Designing an antibody against a four-helix bundle copper-binding protein

Covering a charged surface strips away its water, and a binder must supply interactions to replace it. That is the problem on this four-helix bundle copper-binding protein from Verrucomicrobiota, where the site mixes many acidic side chains with histidine and hydrophobic residues. Every structure and outcome here is a prediction, with no measured affinity behind it.

Target sequence: MQAQHISAQQHVGVAKSAAEISKRTQNLAQVYSTLQFLERCVSACEVLADELGPETYTHPLHEHINECIVASENLSGAMVRESRFSIHYAEVCIAACANLADECVHAEAVTALRCAELCGDAIDMIRDDFAIASSN

Starting antibody Fv: VH: EVQLVQSGAEVKKPGESLKISCKGSGYDFTEALVAWVRQMPGKGLEWMGMIRPRFDSTRYSPSFQGQVTISADKSITTAYLQWSSLKASDTAMYYCARGNLESDTSLAYWGQGTLVTVSS VL: DIVMTQTPLSSPVTLGQPASISCRSSQSLLYSKGDYYLSWLQQRPGQPPRLLIYKATNRASGVPDRFSGSGAGTDFTLKISRVEAEDVGVYYCMQYYDSIRTFGGGTKVEIK

Folding the sequences together gives this model.
């Protein structure tokens, strides 16, 4: 039994170290899950962009796709680096995914619907990871 | 067989509320957009807006934003068009129509129409 | 909003002769897989609209082969190779490239 009184600042070595390792392992699992969803979201965005082709470059959907890809990649990078600015990247990514999903759900293309579903899943995962409340 | 069956004709007074329906059958209700289209007497077609029931997501033409509410009840495969306060200028034929995801086609199937007459 | 302009407004046609209806969009309707998201609808007197052509060139099920759609970019045409009495009505183009769909003003086809 290793139950010892450990102050939060000076004697957190064992208990803090054990609690920190458990919390860090839990955080890493959450980060991994979110990174996997962001990768799937980027992949779906790329499939939709390929179907649209370059001739539709001025369509608002292309802009939303590009913003979502960039925001997703930026958030992924920030999470891997453990950037103190990760929450700001998360907020931008949520907005980009929401804008893309909103445009996709009104299209008649099946690939747009898949993209919308994955964007929604990514938003939910990001909000959970960063404890960001739904904005209505 | 795909069918869209709309509620019957309505005669109303200005200021009254109204909710008309479009019941879909013969397909998975969540697969396609359901749109509402207005045709004023002697005039052309106007796209009012739509709902995708899977996401409960709506989009309105700017001319109709804030003027009507589009909704759906998936449990009875029915879409709705609703006014909180009718105007005489709302007198028109109203159609529902749905897309076809297999062919990436909007407004592929049409209801029979609901005539709404608003007069004092 | 994408503006759809149809010409002519009225097309009186001798029975058995061809008819041609033009539709112009304010921007390209090329969407996915090289398809133009442009439909043609027919509305016979007293009836709801009916889909004739989707993705600019594809006939809907049950539509006679005398109806054909063509065009690209911003310019589209519906042709009726030999007009029959049952073809009387108003024809609309409609774009679904944008989430806000829009109709052309309509073209009335009638037998003279």
């Amino acid at each position: 039994m290793q139950a010892q009184h450990i102050s939060a600042q000076q004697h957190v070595g064992v208990a803090k170290s054990a609690a920190e390792i458990s919390k860090r392992t839990q955080n890493l699992a959450q980060v991994y899950s979110t990174l996997q969803f962001l990768e799937r979201c980027v992949s779906a965005c790329e499939v939709l962009a390929d179907e649209l082709g370059p001739e539709t470059y001025t369509h608002p959907l292309h802009e939303h796709i590009n913003e979502c890809i960039v925001a997703s990649e930026n958030l992924s990078g920030a999470m891997v680096r453990e950037s103190r600015f990760s929450i700001h990247y998360a907020e931008v990514c949520i907005a980009a995914c929401a804008n893309l999903a909103d445009e996709c759900v009104h299209a008649e293309a099946v690939t747009a619907l898949r993209c919308a579903e994955l964007c929604g899943d990514a938003i939910d995962m990001i909000r959970d990871d960063f404890a960001i409340a739904s904005s209505n | 067989e795909v069918q869209l069956v709309q509620s019957g004709a309505e005669v109303k007074k200005p200021g009254e509320s109204l909710k008309i329906s479009c019941k879909g059958s013969g397909y998975d209700f969540t697969e396609a957009l359901v749109a509402w289209v207005r045709q004023m007497p002697g005039k052309g077609l106007e796209w009012m807006g739509m709902i995708r029931p899977r996401f409960d997501s709506t989009r309105y033409s700017p001319s109709f934003q804030g003027q009507v509410t589009i909704s759906a009840d998936k449990s009875i495969t029915t879409a709705y068009l609703q006014w909180s306060s009718l105007k005489a200028s709302d007198t028109a034929m109203y159609y529902c129509a749905r897309g076809n995801l297999e062919s990436d086609t909007s407004l592929a199937y049409w209801g029979q129409g609901t005539l709404v007459t608003v007069s004092s | 909003d994408i503006v759809m302009t149809q010409t002519p407004l009225s097309s009186p046609v001798t029975l058995g002769q061809p008819a041609s209806i033009s539709c112009r969009s304010s921007q390209s309707l090329l969407y996915s897989k090289g398809d133009y998201y442009l439909s043609w609808l027919q509305q016979r007197p007293g009836q709801p609209p009916r889909l004739l052509i989707y993705k600019a060139t594809n006939r809907a099920s049950g539509v006679p082969d005398r109806f054909s759609g063509s065009g690209a970019g911003t310019d589209f045409t519906l042709k009726i190779s030999r007009v029959e009495a049952e073809d009387v009505g108003v024809y609309y183009c409609m774009q679904y490239y944008d989430s806000i769909r829009t109709f052309g003003g309509g073209t009335k086809v009638e037998i003279k």

Binder residues carry H: for the heavy chain or L: for the light chain, and target residues have no prefix. Numbering is sequential along each chain. Each trial modifies the reference, the best design so far, and is judged against it.

Trial 1. Problem: H:Gly99 grazes Glu108, and L:Leu30 rests against Glu55. Does H:Gly99Ala with L:Leu30Asp damage the interface? Solution: Yes, predicted binding suffers greatly, and the reference stays. No reliable pose emerges. Replacing a hydrophobic contact with an acid beside Glu55 may be costly, though the two changes cannot be separated.

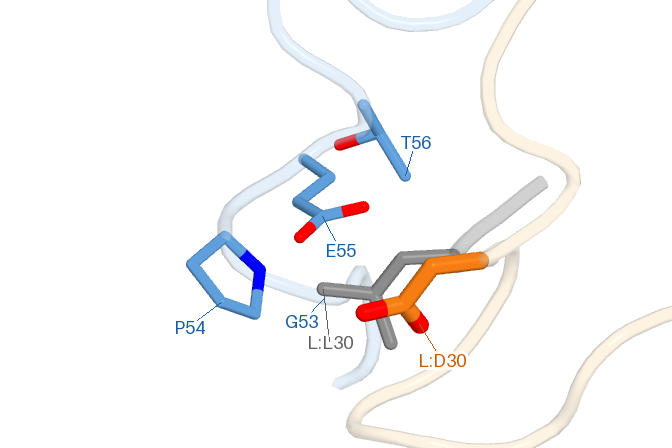
L:Leu30Asp is shown with the old side chain gray, the new one orange, and target residues, including Pro54 and Glu55, blue. These views use one predicted model apiece and draw its polar contacts as dashes; the discussion ignores those that don't recur across predictions.

Trial 2. Problem: H:Ser57 hydrogen-bonds to His106, L:Leu30 touches Glu55, and L:Ser99 brushes Glu103 and His106. Any binding penalty from H:Ser57Asp, L:Leu30Gln and L:Ser99Ala? Solution: Yes, a large predicted penalty, so none is kept. The binder cannot be placed with confidence. One possibility is that the space beside His106 suits a small, neutral hydroxyl.

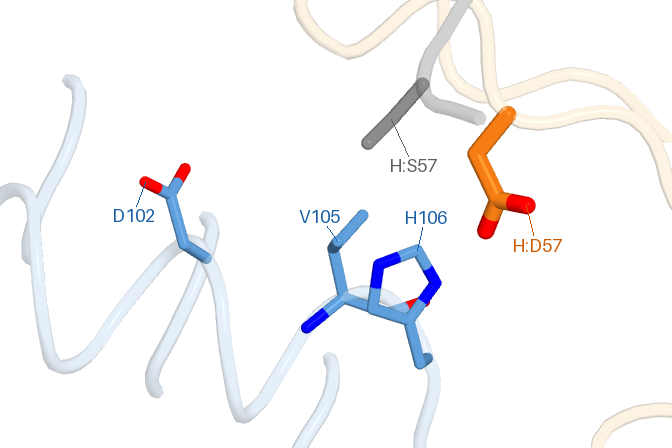
H:Ser57Asp is shown with target Asp102, Val105 and His106.

Trial 3. Problem: H:Arg59 forms salt bridges with Asp102 and Glu103 and both touches and hydrogen-bonds to His106, while H:Gly99 grazes Glu108. Does H:Arg59Asn with H:Gly99Asn enhance binding? Solution: No, predicted binding is about the same, and the reference stays. H:Asn59 keeps the His106 contacts without the salt bridges, and H:Asn99 hydrogen-bonds to Glu108. H:Leu33 and H:Ser57 lose their His106 interactions. The gain may offset the losses.

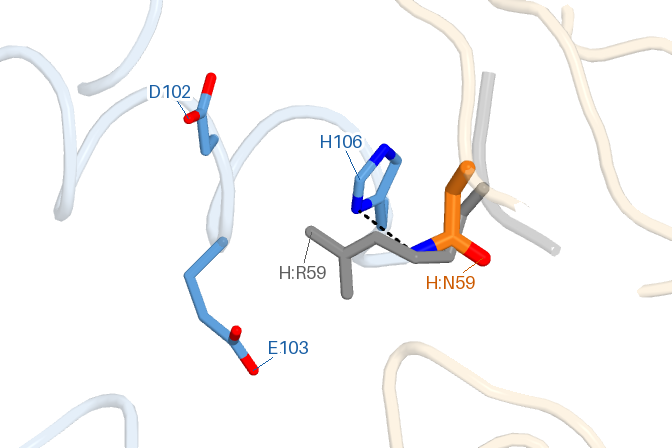
H:Arg59Asn is shown with target Asp102, Glu103 and His106.

Trial 4. Problem: H:Ser106 touches and hydrogen-bonds to Glu108, and L:Lys33 bonds to Glu51, backbone to backbone. Do H:Ser106Tyr and L:Lys33Asn damage the interface? Solution: Yes, computed binding suffers badly, and both are dropped. There is no dependable pose to inspect, but a bulky ring in place of serine could crowd Glu108.

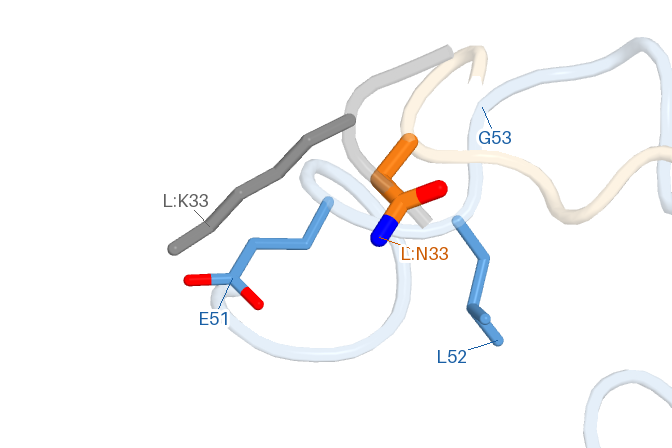
L:Lys33Asn is overlaid on the reference pose, with target Glu51, Leu52 and Gly53.

Trial 5. Problem: H:Arg52 lies against Val105 and Leu113 and hydrogen-bonds to the backbone of Val105 and Ala107. L:Lys33 has its backbone bond to Glu51. Any penalty from H:Arg52Ile with L:Lys33Arg? Solution: Yes, a heavy predicted penalty, so the reference stands. The binder's placement is uncertain. Short, branched isoleucine may lack the reach to cover both Val105 and Leu113.

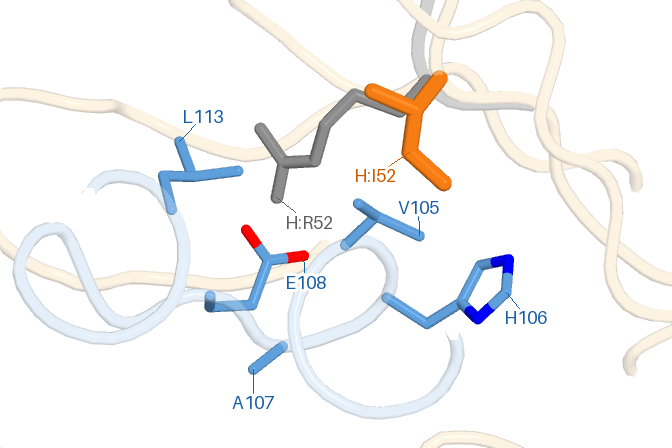
H:Arg52Ile is overlaid on the reference pose, with target Val105, Ala107 and Leu113.

Trial 6. Problem: H:Ser57 hydrogen-bonds to His106 and H:Ser106 to Glu108, while L:Ser99 skims Glu103 and His106. Do H:Ser57His, H:Ser106Gln and L:Ser99Leu enhance binding? Solution: No, they sharply reduce predicted binding and are discarded. No trustworthy pose results. All three enlarge a serine, so crowding is plausible, though its location is unknown.

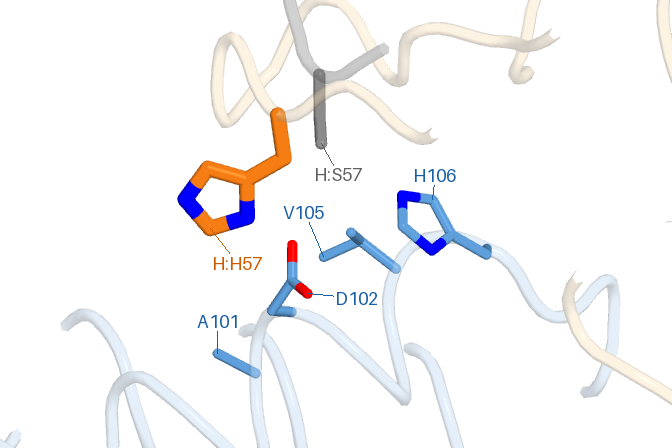
H:Ser57His is shown with target Asp102, Val105 and His106.

Trial 7. Problem: H:Arg54 forms a salt bridge with Glu117, H:Asp104 touches Glu108 and Ala109, and L:Ile100 has no lasting target contact. Do H:Arg54Lys, H:Asp104Glu and L:Ile100Pro damage the interface? Solution: No, they benefit predicted binding, and this variant becomes the reference. H:Lys54 lies against Glu117 and keeps the bridge, while L:Pro100 stays off the target. H:Glu104 additionally touches Val110 and hydrogen-bonds to its backbone, so its extra length may contribute.

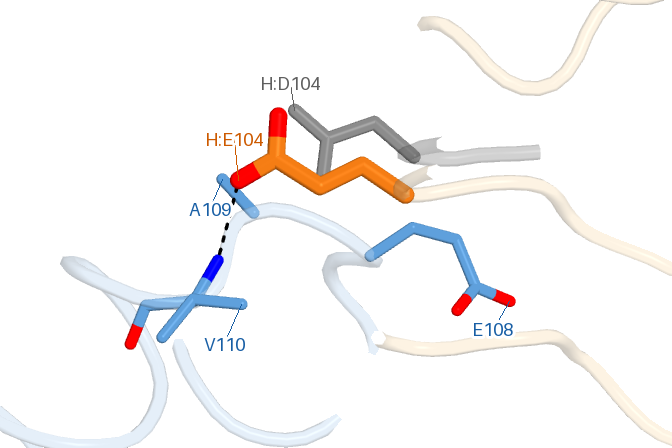
H:Asp104Glu is shown with target Glu108, Ala109 and Val110.

Trial 8. Problem: H:Glu104 spans Glu108, Ala109 and Val110, and L:Asp98 sits near the like-charged Glu103. Any penalty from H:Glu104Asp with L:Asp98Ser? Solution: Yes, a penalty is predicted, and neither is kept. H:Asp104 retains the bond to the Val110 backbone but no longer nestles against that residue, and L:Ser98 makes no stable contact. Elsewhere, L:Lys33 loses a salt bridge to Glu51, while H:Arg59 gains one to Glu103 and H:Phe55 meets Leu113. Glutamate's fit against Val110 may matter more than the hydrogen bond alone.

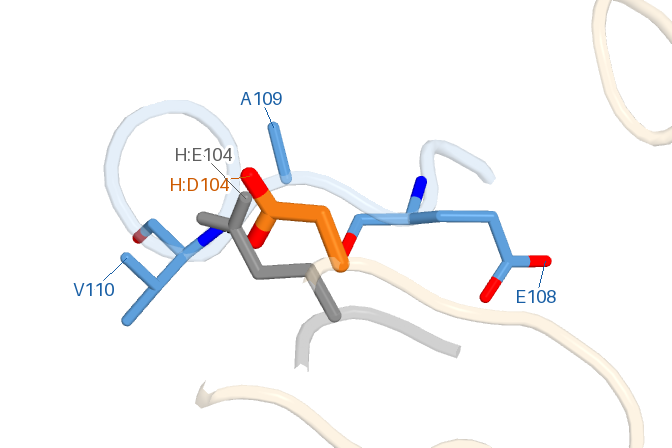
H:Glu104Asp is shown with target Glu108, Ala109 and Val110.

Trial 9. Problem: H:Glu31 sits near the like-charged Glu117. H:Arg52 contacts Val105, Ala107 and Leu113 and here also pairs with Glu108. Does H:Glu31Arg with H:Arg52Tyr enhance binding? Solution: Yes, predicted binding improves, giving a new reference. H:Arg31 forms a salt bridge with Glu117, and H:Tyr52 covers Val105 and Leu113 without arginine's polar bonds. H:Ser57 gains a bond to Asp102, H:Arg59 to Glu103, and L:Tyr37 to the Glu108 backbone, while H:Phe55 leaves Glu117 and L:Lys33 loses its Glu51 bridge. Turning repulsion into attraction probably helps, and the ring may suit the hydrophobic patch.

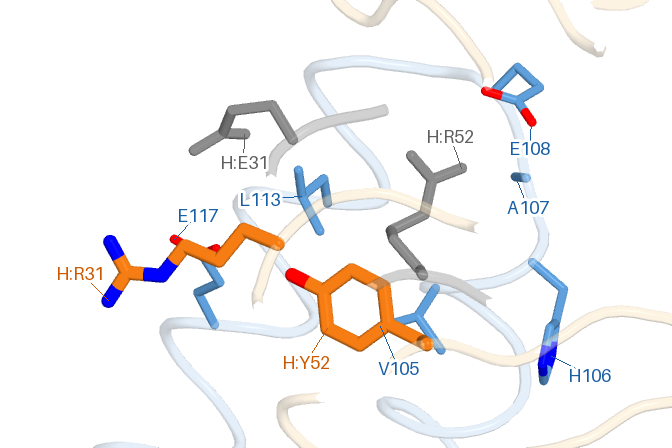
H:Arg52Tyr and H:Glu31Arg are shown with target Val105, Leu113 and Glu117.

Trial 10. Problem: L:Tyr96 leans on Glu108, while L:Arg101 forms a salt bridge with it and hydrogen-bonds to the His106 backbone. Do L:Tyr96Phe and L:Arg101Asn damage the interface? Solution: Yes, modelled binding suffers severely, and both are rejected. No credible pose is found. Removing a positive charge and a hydroxyl may leave Glu108 short of polar partners.

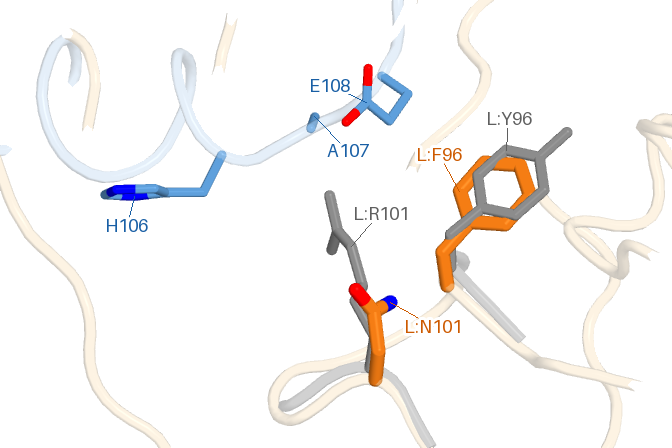
L:Arg101Asn and L:Tyr96Phe are overlaid on the reference pose, with target His106, Ala107 and Glu108.

Trial 11. Problem: L:Tyr37 touches Glu108 and bonds to its backbone, and L:Asp98 now hydrogen-bonds to His59. Any penalty from L:Tyr37Met with L:Asp98Glu? Solution: Essentially none is predicted, and no bonus either, so the reference stays. Neither new residue keeps a target contact. L:Tyr31 picks up Leu61 and Ala109, and H:Glu104 nears the like-charged Glu51. The lost bonds seem dispensable or compensated.

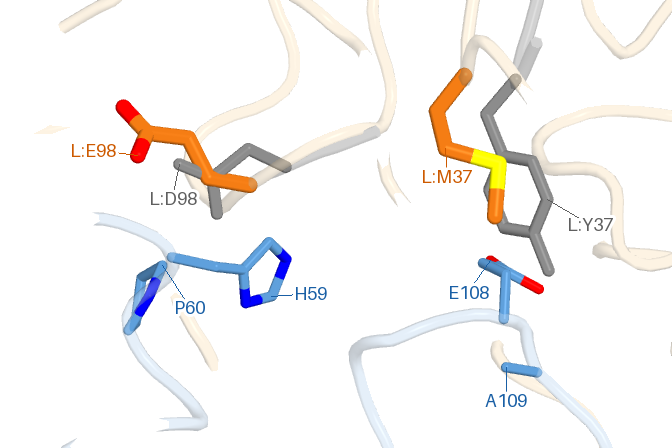
L:Tyr37Met and L:Asp98Glu are shown with target His59 and Glu108.

Trial 12. Problem: L:Leu30 rests on Glu55 and L:Tyr31 on Leu52. Does L:Leu30Phe with L:Tyr31Asp enhance binding? Solution: No, predicted binding falls steeply, and the pair is dropped. Neither new residue engages the target, and the binder shifts. H:Tyr52 leaves Leu113, and H:Ser106 and L:Tyr37 each lose an interaction with Glu108, although L:Arg101 settles against it. An acid is probably a poor substitute for a ring beside Leu52.

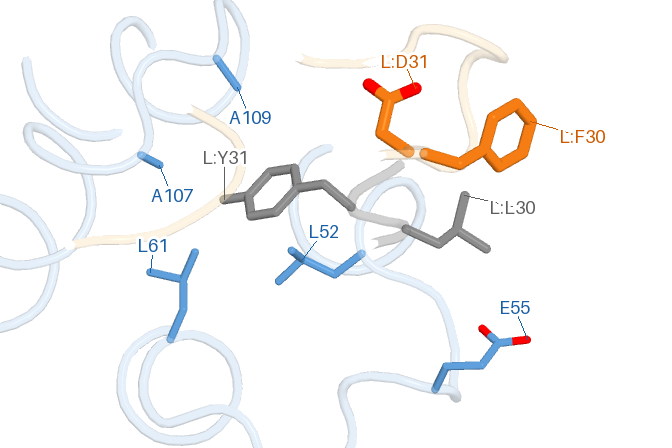
L:Tyr31Asp and L:Leu30Phe are shown with target Leu52, Glu55 and Ala109.

Trial 13. Problem: In the current reference, neither H:Lys54 nor H:Glu102 consistently touches the target. Do H:Lys54Arg and H:Glu102Val damage the interface? Solution: No, computed binding benefits, and both enter the reference. H:Arg54 lies against Glu117 and Gly120 and forms salt bridges with Glu117, Asp121 and Asp124. H:Phe55 reaches Gly120 and L:Tyr31 bonds to Glu51, while L:Tyr97 stops resting on His59. Arginine's broad guanidinium group probably serves several acids better than lysine can. H:Val102 makes no stable contact, but removing a negative charge may also help.

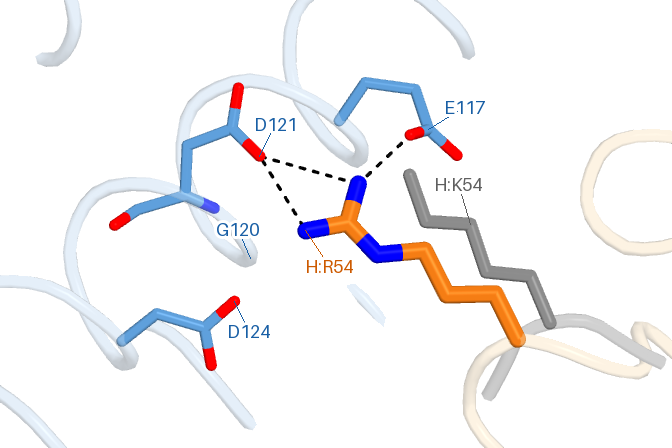
H:Lys54Arg is shown with target Glu117, Gly120, Asp121 and Asp124.

Trial 14. Problem: H:Arg31 pairs with Glu117, H:Tyr52 covers Val105 and Leu113 and now hydrogen-bonds to Glu117, and H:Arg54 bridges Glu117, Asp121 and Asp124. Any penalty from H:Arg31Glu, H:Tyr52Arg and H:Arg54Lys? Solution: Yes, a large computed penalty, so the reference holds. No reliable pose remains. Poorer charge matching around Glu117 is a likely factor, but an incomplete explanation, since these three residues coexist in trial 7.

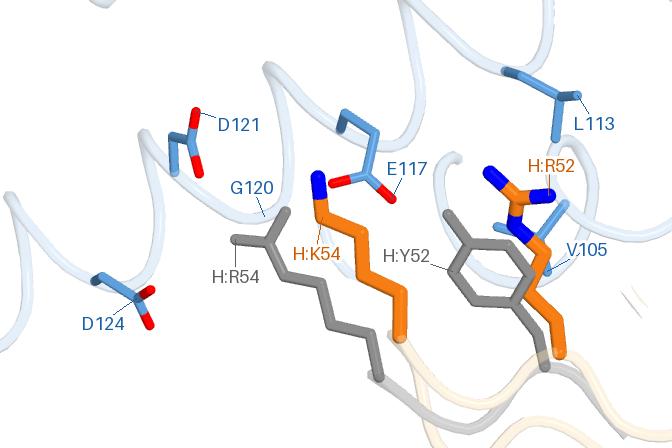
H:Arg54Lys and H:Tyr52Arg are overlaid on the reference pose, with target Leu113, Glu117, Asp121 and Asp124.

Trial 15. Problem: H:Tyr52 contacts Val105, Leu113 and Glu117; H:Arg59 engages Asp102, Glu103 and His106; and L:Tyr31 meets Glu51, Leu52 and Ala109. Do H:Tyr52His, H:Arg59Ile and L:Tyr31Phe enhance binding? Solution: No, they greatly reduce predicted binding, and none is kept. The pose is unresolved. Polar bonds may be lost in three places at once, including the His106 bond that asparagine preserves in trial 3.

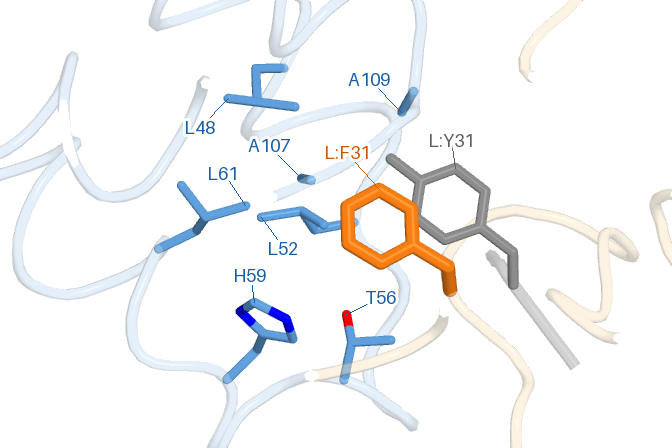
L:Tyr31Phe is shown with target Leu48, Leu52 and Ala109.

Trial 16. Problem: H:Tyr52 spans Val105, Leu113 and Glu117, H:Arg54 bridges its three acids, and L:Asp35 has no regular target partner. Do H:Tyr52Arg, H:Arg54Lys and L:Asp35Asn damage the interface? Solution: Yes, predicted binding suffers heavily, and the reference is unchanged. The new contacts cannot be read reliably. H:Arg31 is still present, which suggests that it cannot make up for losing the tyrosine and arginine pair.

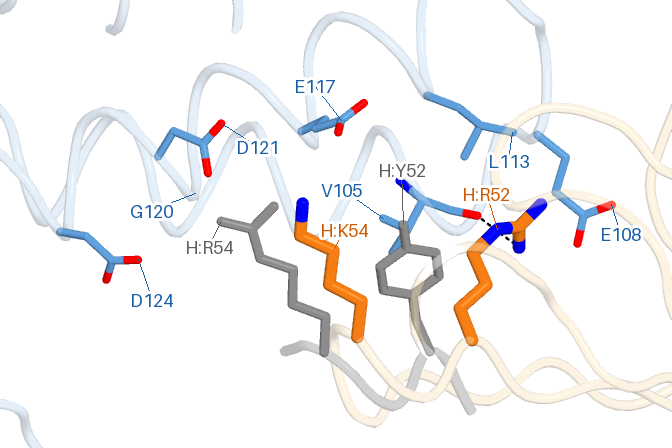
H:Arg54Lys and H:Tyr52Arg are shown with target Val105, Glu108, Glu117 and Asp121.

Trial 17. Problem: H:Tyr52 touches Val105, Leu113 and Glu117, and H:Arg54 reaches Glu117, Gly120, Asp121 and Asp124. Any penalty from H:Tyr52Val with H:Arg54Lys? Solution: Yes, a large one is predicted, and both are discarded. H:Val52 touches only Val105, and H:Lys54 bridges only Glu117. H:Phe55 leaves Ala101 and Gly120, and H:Arg31 fits less closely against Glu117, though L:Leu30 regains Glu55 and L:Tyr97 regains His59. Both replacements seem to lack the necessary span.

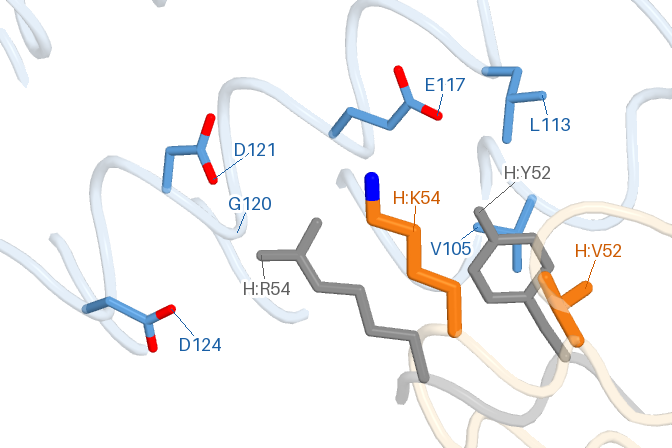
H:Arg54Lys and H:Tyr52Val are shown with target Val105, Leu113, Glu117 and Asp124.

The best design is the reference from trial 13. It differs from the start by H:Glu31Arg, H:Arg52Tyr, H:Glu102Val, H:Asp104Glu and L:Ile100Pro. Its predicted binding is far better than the starting design's, and its interface is modelled with moderate confidence.

Final sequence: VH: EVQLVQSGAEVKKPGESLKISCKGSGYDFTRALVAWVRQMPGKGLEWMGMIYPRFDSTRYSPSFQGQVTISADKSITTAYLQWSSLKASDTAMYYCARGNLVSETSLAYWGQGTLVTVSS VL: DIVMTQTPLSSPVTLGQPASISCRSSQSLLYSKGDYYLSWLQQRPGQPPRLLIYKATNRASGVPDRFSGSGAGTDFTLKISRVEAEDVGVYYCMQYYDSPRTFGGGTKVEIK

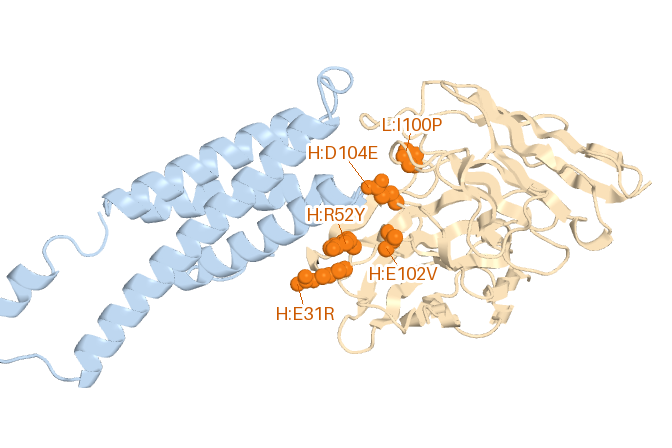
The whole final complex is shown with the target pale blue, the binder pale orange, and side chains that differ from the start as orange spheres.

For this target, the predictions favor long, positive side chains facing Glu117, Asp121 and Asp124, supplied by H:Arg31 and H:Arg54. They favor aromatic rings on the hydrophobic patches: H:Tyr52 over Val105 and Leu113, H:Phe55 alongside it, and L:Tyr31 against Leu52. At Val110, H:Leu101 provides hydrophobic cover, and H:Glu104 appears to fit better than the shorter aspartate.

Around His106 and Glu108, the favored designs keep small hydroxyls at H:Ser57 and H:Ser106, a hydrogen-bonding side chain such as H:Arg59, and the positive L:Arg101 beside L:Tyr96. The predictions argue against enlarging those serines, shortening H:Tyr52 and H:Arg54, removing the positive partner of Glu108, or placing acids beside Glu117, Glu55 or Leu52. Because every trial combines changes, each preference at a single position remains an inference.